Designing a nanobody against a cyclophilin-like protein

The target was a protein with a cyclophilin-like fold from Sutterella wadsworthensis, and the sequence used may be one domain of it.

Target sequence: MQIELNASAAAENFAKRLPMKVVWEDFGKLERIARLSERLEVGRDPVVKSPVRGTFAYYVPWGNLCLFRIGGNAPSRDLVELGTVDETALQAVIQSGGREVELRTR

Starting nanobody (VHH): QVQLVESGGGLVQPGGRLRLSCAASGFTFDMYVMQWYRQSPGTERELVAAIGVSEDVTDYGDSVKGRFTISRDNAKTTVYLEMNSLKPEDTATYYCSAYKDREFYWGRGTQVTVSS

Here is the predicted structure of the unmutated complex.
Amino acid sequence: MQIELNASAAAENFAKRLPMKVVWEDFGKLERIARLSERLEVGRDPVVKSPVRGTFAYYVPWGNLCLFRIGGNAPSRDLVELGTVDETALQAVIQSGGREVELRTR
Amino acid sequence: QVQLVESGGGLVQPGGRLRLSCAASGFTFDMYVMQWYRQSPGTERELVAAIGVSEDVTDYGDSVKGRFTISRDNAKTTVYLEMNSLKPEDTATYYCSAYKDREFYWGRGTQVTVSS
Repeated sequence: MQIELNASAAAENFAKRLPMKVVWEDFGKLERIARLSERLEVGRDPVVKSPVRGTFAYYVPWGNLCLFRIGGNAPSRDLVELGTVDETALQAVIQSGGREVELRTR
Repeated sequence: QVQLVESGGGLVQPGGRLRLSCAASGFTFDMYVMQWYRQSPGTERELVAAIGVSEDVTDYGDSVKGRFTISRDNAKTTVYLEMNSLKPEDTATYYCSAYKDREFYWGRGTQVTVSS
């Protein structure tokens, strides 16, 4: 699946690890999450905003990627936005079950 | 102490309507994503609807989309679920949930039974 990364230092650092394969799992049916084997260096000036459907983010305390089916969370410094995906990519992750999905930037 | 108290469940005929309410207390209601989940015996709990801290951010389970509407009233610290065109398959215990910072709080649930 392809991700539209933002211009943040965190997104730039994440891009250096692409392509990668991850296994997504449900979190409350609100998000698809995938644990990274190594933590992401967030860097300067992280993007901290309320997520929306299709927001692609990193949750710092658990070291996991998040893909939002529904957002609307209050902004939190623990949740750093990396970019977005379109609806086609989101549906592919929602339907992936326990299969590996390859992540790529455009 | 966090409390979520659901009400409005009951017995209704197919094609009928119900409105569930969930009264919340013990937390800063307007900072939480609110949800309705449901569960039938022998099945996994499923997300029915969710509403963000901004009330215009909503989502629904595929089986209820177009029939159910979630809303919230932050002044009354209450979340609602309007259920229209009810089907026997909607029979379940409906749970209100509040979510923030990877923590979920749950109500006790209210029974909805759709039967002729």

Numbering runs sequentially along each chain, rather than by an antibody scheme. All structures and binding effects here were computed, and none was measured.

The target's site combined strand residues, including F27, L30, E31 and Y59, with W62 in a helix and with loops bearing G28, K29, R53 and the stretch from R69 to S76. The nanobody's CDR3 lay over target F27 and its CDR2 along I70 to G72. Its CDR1 touched target L30 and N73, while its framework met G28 and K29. Each round mutated the working design, the best nanobody so far, and was compared with it.

Round 1. According to the structural model, M34L+V53I left binding about the same. Binder position 34 had no steady target contact with either side chain. In CDR2, I53 kept valine's backbone hydrogen bond and packing with target G72 and also reached N73 and A74, while binder D101 gained a hydrogen bond to target S76. The added contacts brought no clear benefit, so the starting sequence remained the working design.

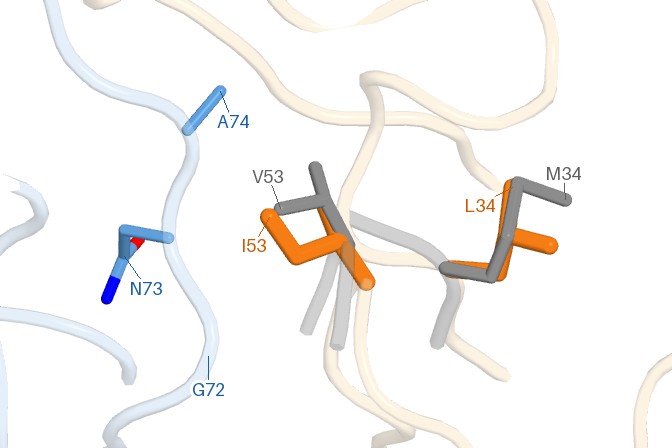
V53I and M34L are shown with target G72, N73 and A74, with old side chains in gray, new ones in orange and target residues in blue. The close-ups each come from a single predicted structure, whose polar contacts are dashed; the text follows the consensus of the predictions, so the two can differ.

Round 2. Carrying M31S+F104H, the nanobody was predicted to bind far worse. It could not be placed reliably on the target. M31 in CDR1 had only grazed target A74, but F104 in CDR3 had packed on target F27, G28 and L30. A polar histidine plausibly suited that greasy patch poorly, though the mutations were not tested separately.

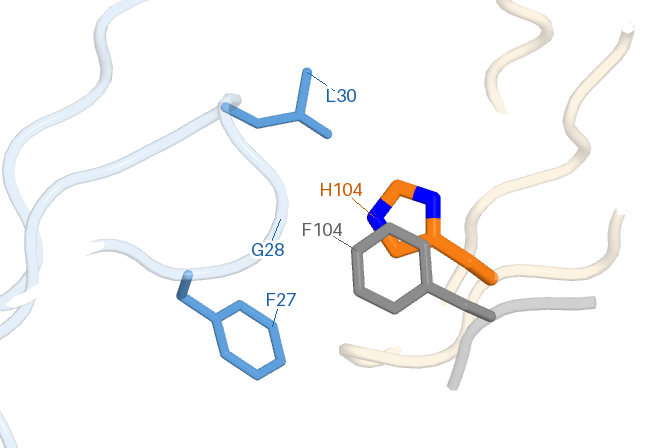
F104H is shown with target F27, G28 and L30.

Round 3. G52H+D59F modified CDR2, and predicted affinity fell sharply. No dependable pose emerged. Binder D59 had formed a salt bridge with target R53, which phenylalanine cannot do, and had packed on I70. Binder G52 had brushed target G71 and G72, where there may have been little room for a side chain.

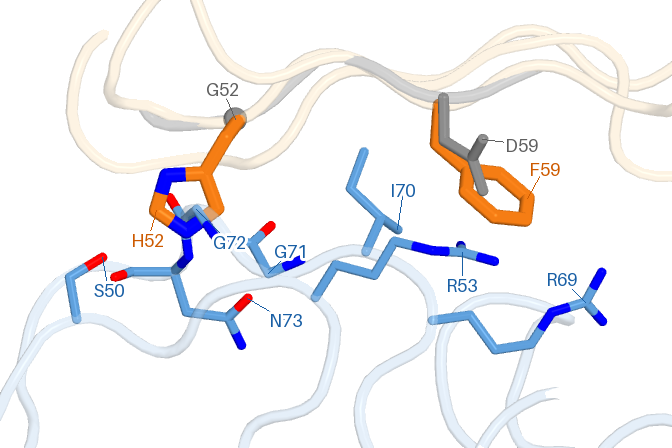
D59F and G52H are shown near target R53, I70, G71 and G72, with the variant laid onto the earlier pose.

Round 4. In the model, V33I+V53N greatly decreased binding. The complex was too uncertain to read new contacts from. Binder V33 had packed on target N73, and V53 on G72. Isoleucine only enlarged a hydrophobic side chain, whereas asparagine introduced a polar one, but this pair alone could not show which mattered.

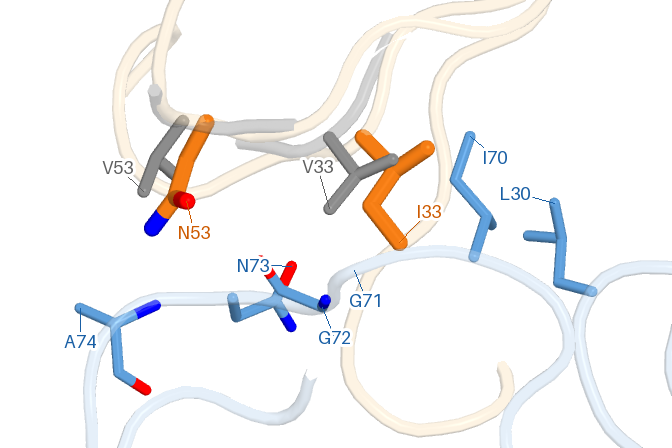
V53N and V33I are shown with target G72, N73 and A74.

Round 5. With I51Y+R102Y, the nanobody was expected to bind much worse. Its position on the target became uncertain. I51 in CDR2 had hardly touched target I70. R102 in CDR3 had lain against target F27, Y59 and W62 while forming a salt bridge with E31. Arginine can both pack on aromatic rings and pair with an acid, and tyrosine lacks the charge for the second job.

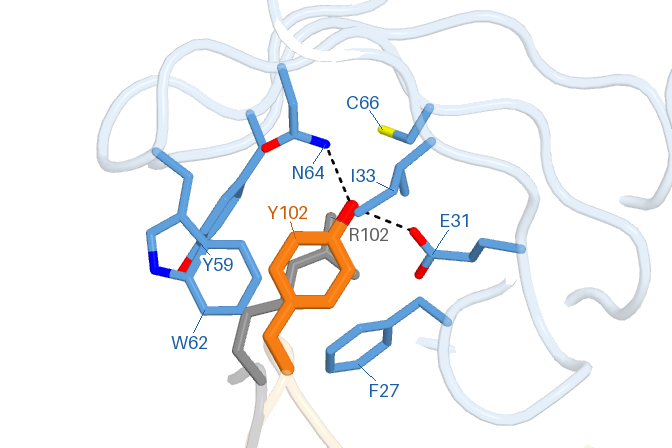
R102Y is shown with target F27, E31, Y59 and W62.

Round 6. V53I+Y99L was introduced, and predicted affinity rose. In CDR3, Y99 had packed on target F27 and L30; the smaller L99 kept F27 and made a backbone hydrogen bond to N73. I53 packed on target N73 and A74 but lost the backbone bond to G72. Binder M31 gained packing and a backbone hydrogen bond with target A74, and binder Y32 took over from V33 in packing on target N73. Binder V57 stopped packing on target G72, and binder D59 lost its salt bridge.

Since V53I had been part of a neutral pair in round 1, leucine may have helped by letting the loops settle differently, although it was never tested alone. This variant became the working design.

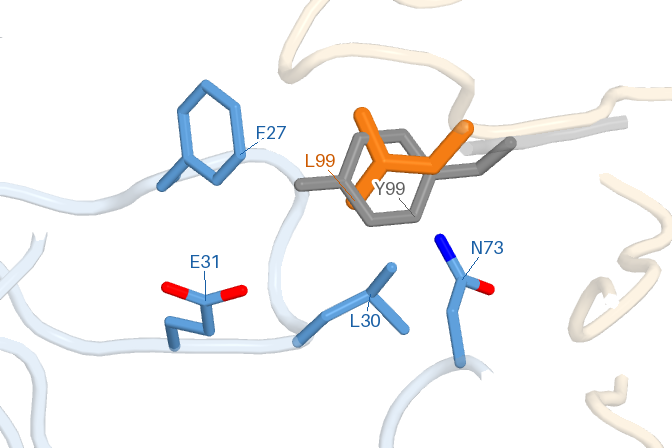
Y99L is shown with target F27, L30, E31 and N73.

Round 7. According to the model, A50I+I53N decreased binding substantially. Binder A50 had only skimmed target I70, and the larger I50 packed on L30 instead. N53 lost isoleucine's packing on target N73 and A74, with no steady contact in exchange. Binder Q35 also lost target L30, and the hydrogen bonds from binder Y37 to target G28 and from binder L99 to target N73 disappeared. One new hydrophobic contact thus came with a much wider loss.

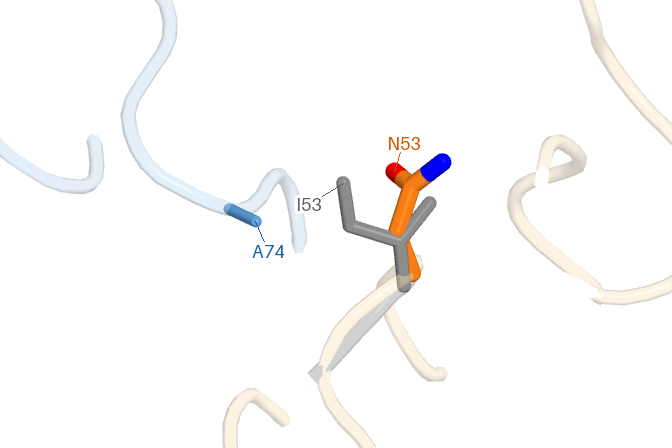
I53N is shown with target A74, with the old binder laid onto the new pose.

Round 8. Carrying V33I+M34L, the nanobody was predicted to bind better. In the working design, V33 had packed on target G72 and made a backbone hydrogen bond to N73; I33 packed on N73 instead. L34 still had no steady target contact. Binder I53 regained its backbone bond to target G72, while binder M31 and Y32 lost the contacts gained in round 6.

The larger I33 may have fitted this loop better, though an indirect effect of L34 could not be excluded. The result also made V53N the likelier problem in round 4. Both mutations joined V53I+Y99L in the working design.

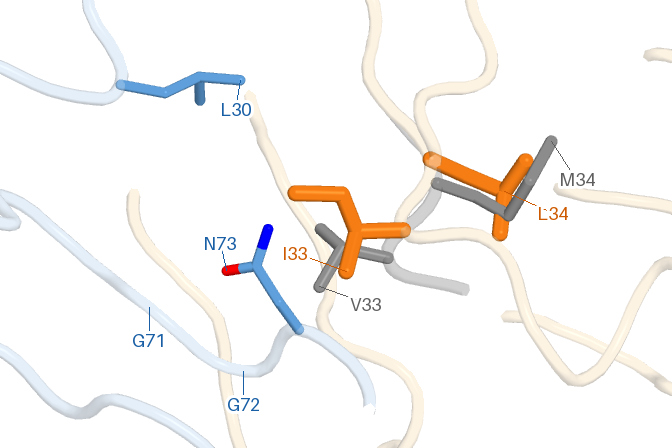
V33I and M34L are shown with target L30, G71, G72 and N73.

Round 9. V57L+L99F altered CDR2 and CDR3, and computed affinity dropped steeply. Binder L57, like valine, only grazed target I70, G71 and G72. F99 kept leucine's contact with target F27 and added L30, much as the original tyrosine had done. These contacts did not explain the loss.

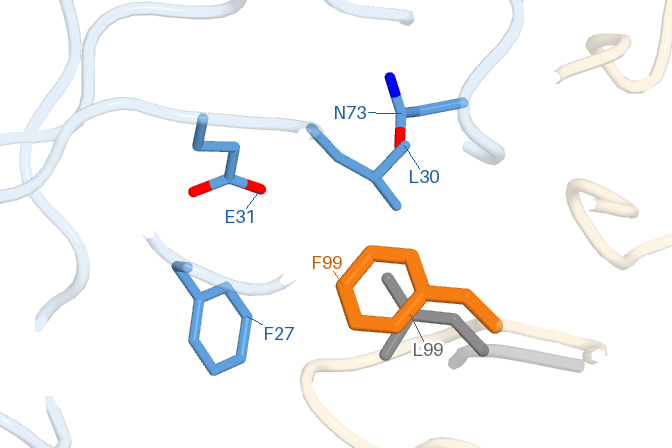
L99F is shown with target F27, L30, E31 and N73.

Round 10. In the model, D59E+L99I greatly weakened binding. No reliable complex was found. In the working design, binder D59 again paired with target R53 and packed on I70, while binder L99 packed on target F27. Glutamate keeps the charge but is longer, and isoleucine branches closer to the backbone than leucine, so exact shape may have mattered at either position.

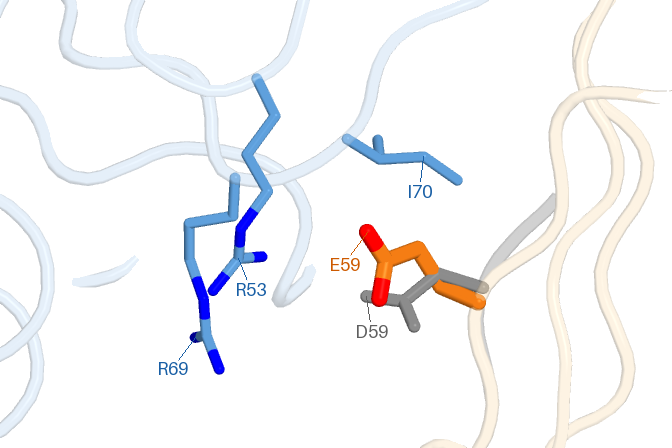
D59E is shown with target R53, R69 and I70.

Round 11. With G52S+T58W, the nanobody was expected to bind far worse. Its placement was uncertain. Binder G52 had lightly touched target G72, and binder T58 had no steady contact. Even serine might have crowded the target loop, or the bulky tryptophan might have disturbed CDR2 itself.

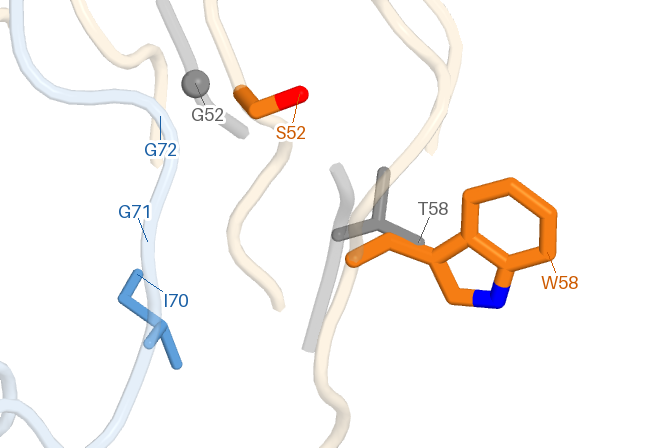
G52S and T58W are shown with target I70, G71 and G72.

Round 12. G52H+I53D changed neighboring CDR2 residues, and predicted affinity fell heavily. The model gave no trustworthy pose. Binder I53 had packed on target N73 and A74, with its backbone bonded to G72. The pair put a charge at that packing position and a ring in place of the adjacent glycine, and either could have disrupted the fit.

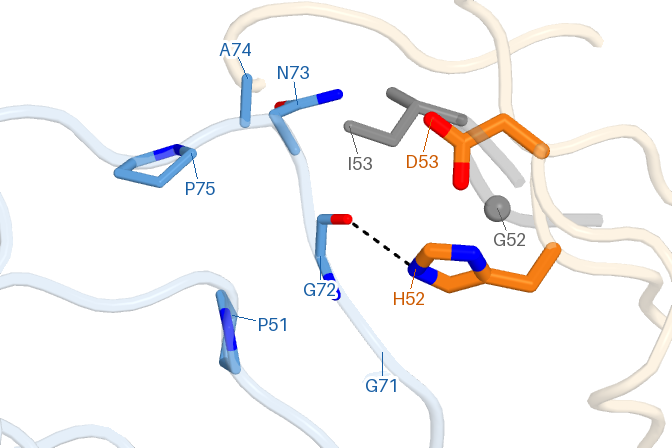
I53D and G52H are shown with target G71, G72, N73 and A74.

Round 13. According to the model, I53D+L99Y strongly decreased binding. Again, no pose was convincing. Tyrosine replaced the leucine that had packed on target F27, but it had been compatible with a modelled complex in the starting design. That cast more suspicion on aspartate, which is costly to strip of water and had no positive partner in target G72 to A74.

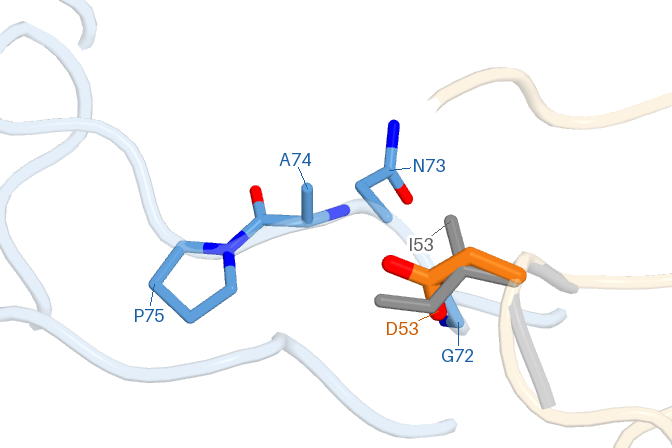
I53D is shown near target G72, N73 and A74, with the variant laid onto the earlier pose.

Round 14. Carrying M31D+I53T, the nanobody was predicted to bind much worse. Binder D31 lost methionine's faint contact with target A74. T53 packed on target G72 and hydrogen-bonded to its backbone, but lost isoleucine's packing on N73 and A74. This fitted a preference for a hydrophobic residue at 53, although the new charge at 31 could also have contributed.

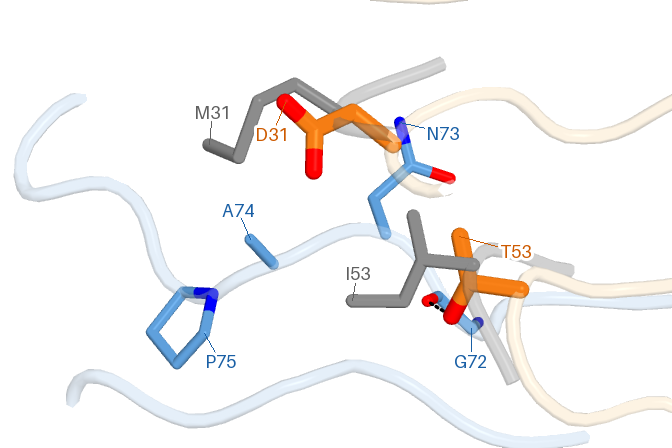
I53T and M31D are shown with target G72, N73, A74 and P75.

Round 15. D101F+F104D was introduced into CDR3, and expected affinity fell a long way. The nanobody had no well-defined pose. Binder D101 had only brushed target Y59 and S76, whereas F104 had packed on target F27 and L30. Aspartate would suit those hydrophobic partners poorly, and a ring at 101 evidently did not compensate.

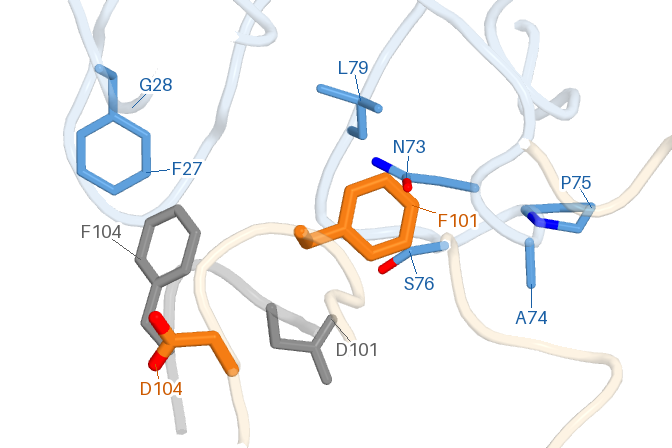
D101F and F104D are shown with target F27, G28, S76 and L79.

Round 16. In the model, A50P+R102T greatly reduced binding. The pose could not be trusted. Threonine lacked the reach and charge with which binder R102 had engaged target F27, Y59, W62 and E31. Binder A50 had made only slight contact with target L30 and I70, but proline could have distorted the backbone there.

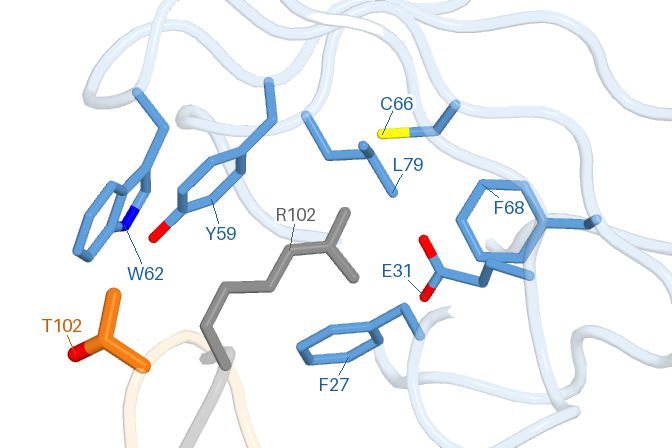
R102T is shown near target F27, E31, Y59 and W62, with the variant laid onto the earlier pose.

Round 17. With R102F+F104W, the nanobody was computed to bind far worse. No credible placement remained. Both original CDR3 residues had packed on target F27. Phenylalanine could not preserve R102's salt bridge to target E31, and tryptophan may have been too large for the space F104 occupied beside target L30.

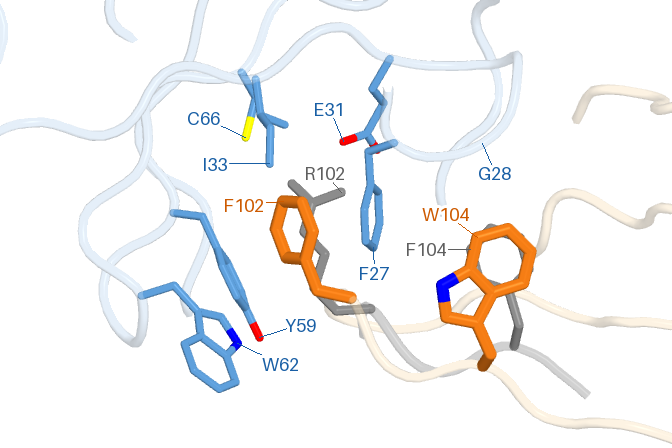
R102F and F104W are shown with target F27, E31, Y59 and W62.

Round 18. A50W+D59K modified CDR2, and predicted affinity dropped sharply. The complex was again unresolved. Lysine replaced an acid that had paired with target R53, probably turning attraction into repulsion. Tryptophan added considerable bulk where alanine had just touched target L30 and I70.

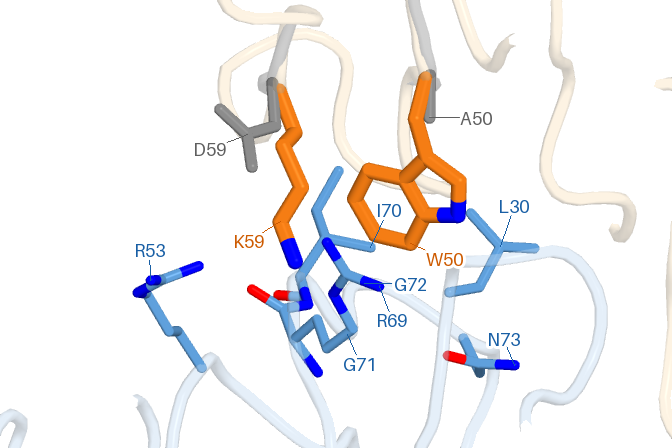
D59K and A50W are shown near target L30, R53 and I70, with the variant laid onto the earlier pose.

The best design overall came from round 8 and carried V33I+M34L+V53I+Y99L. It was predicted to bind far better than the starting nanobody, with a confidently modelled interface.

Final nanobody: QVQLVESGGGLVQPGGRLRLSCAASGFTFDMYILQWYRQSPGTERELVAAIGISEDVTDYGDSVKGRFTISRDNAKTTVYLEMNSLKPEDTATYYCSALKDREFYWGRGTQVTVSS

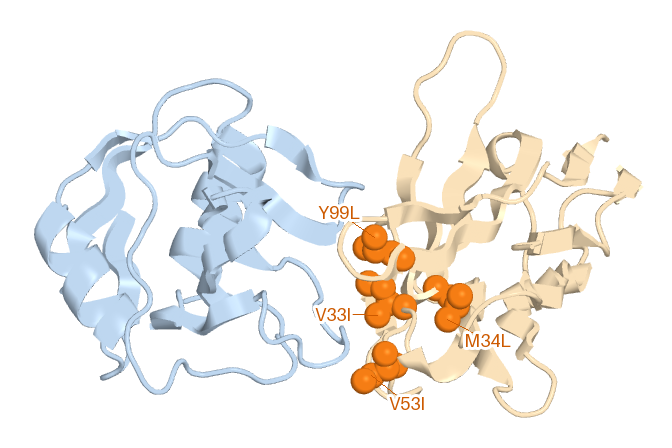
The final complex is shown with the target in pale blue, the binder in pale orange and the side chains that differ from the start as orange spheres.

The predictions favored hydrophobic side chains of moderate size: binder I33 against target N73, binder I53 against target N73 and A74 with a backbone bond to G72, and binder L99 and F104 on the patch around target F27. They also favored keeping binder R102 against target F27, Y59, W62 and E31, and binder D59 opposite target R53. Binder Q35, Y37 and L47, which were never mutated, completed the interface along target G28 to L30.

Because mutations always came in pairs, the warnings for individual positions are inferences. The predictions argued against polar or charged residues at binder position 53, against replacing the small A50 and G52, and against exchanging D59, R102 or F104, even for similar residues where those were tried. They favored a close fit with matched charges, and extra bulk or an added contact was not enough by itself.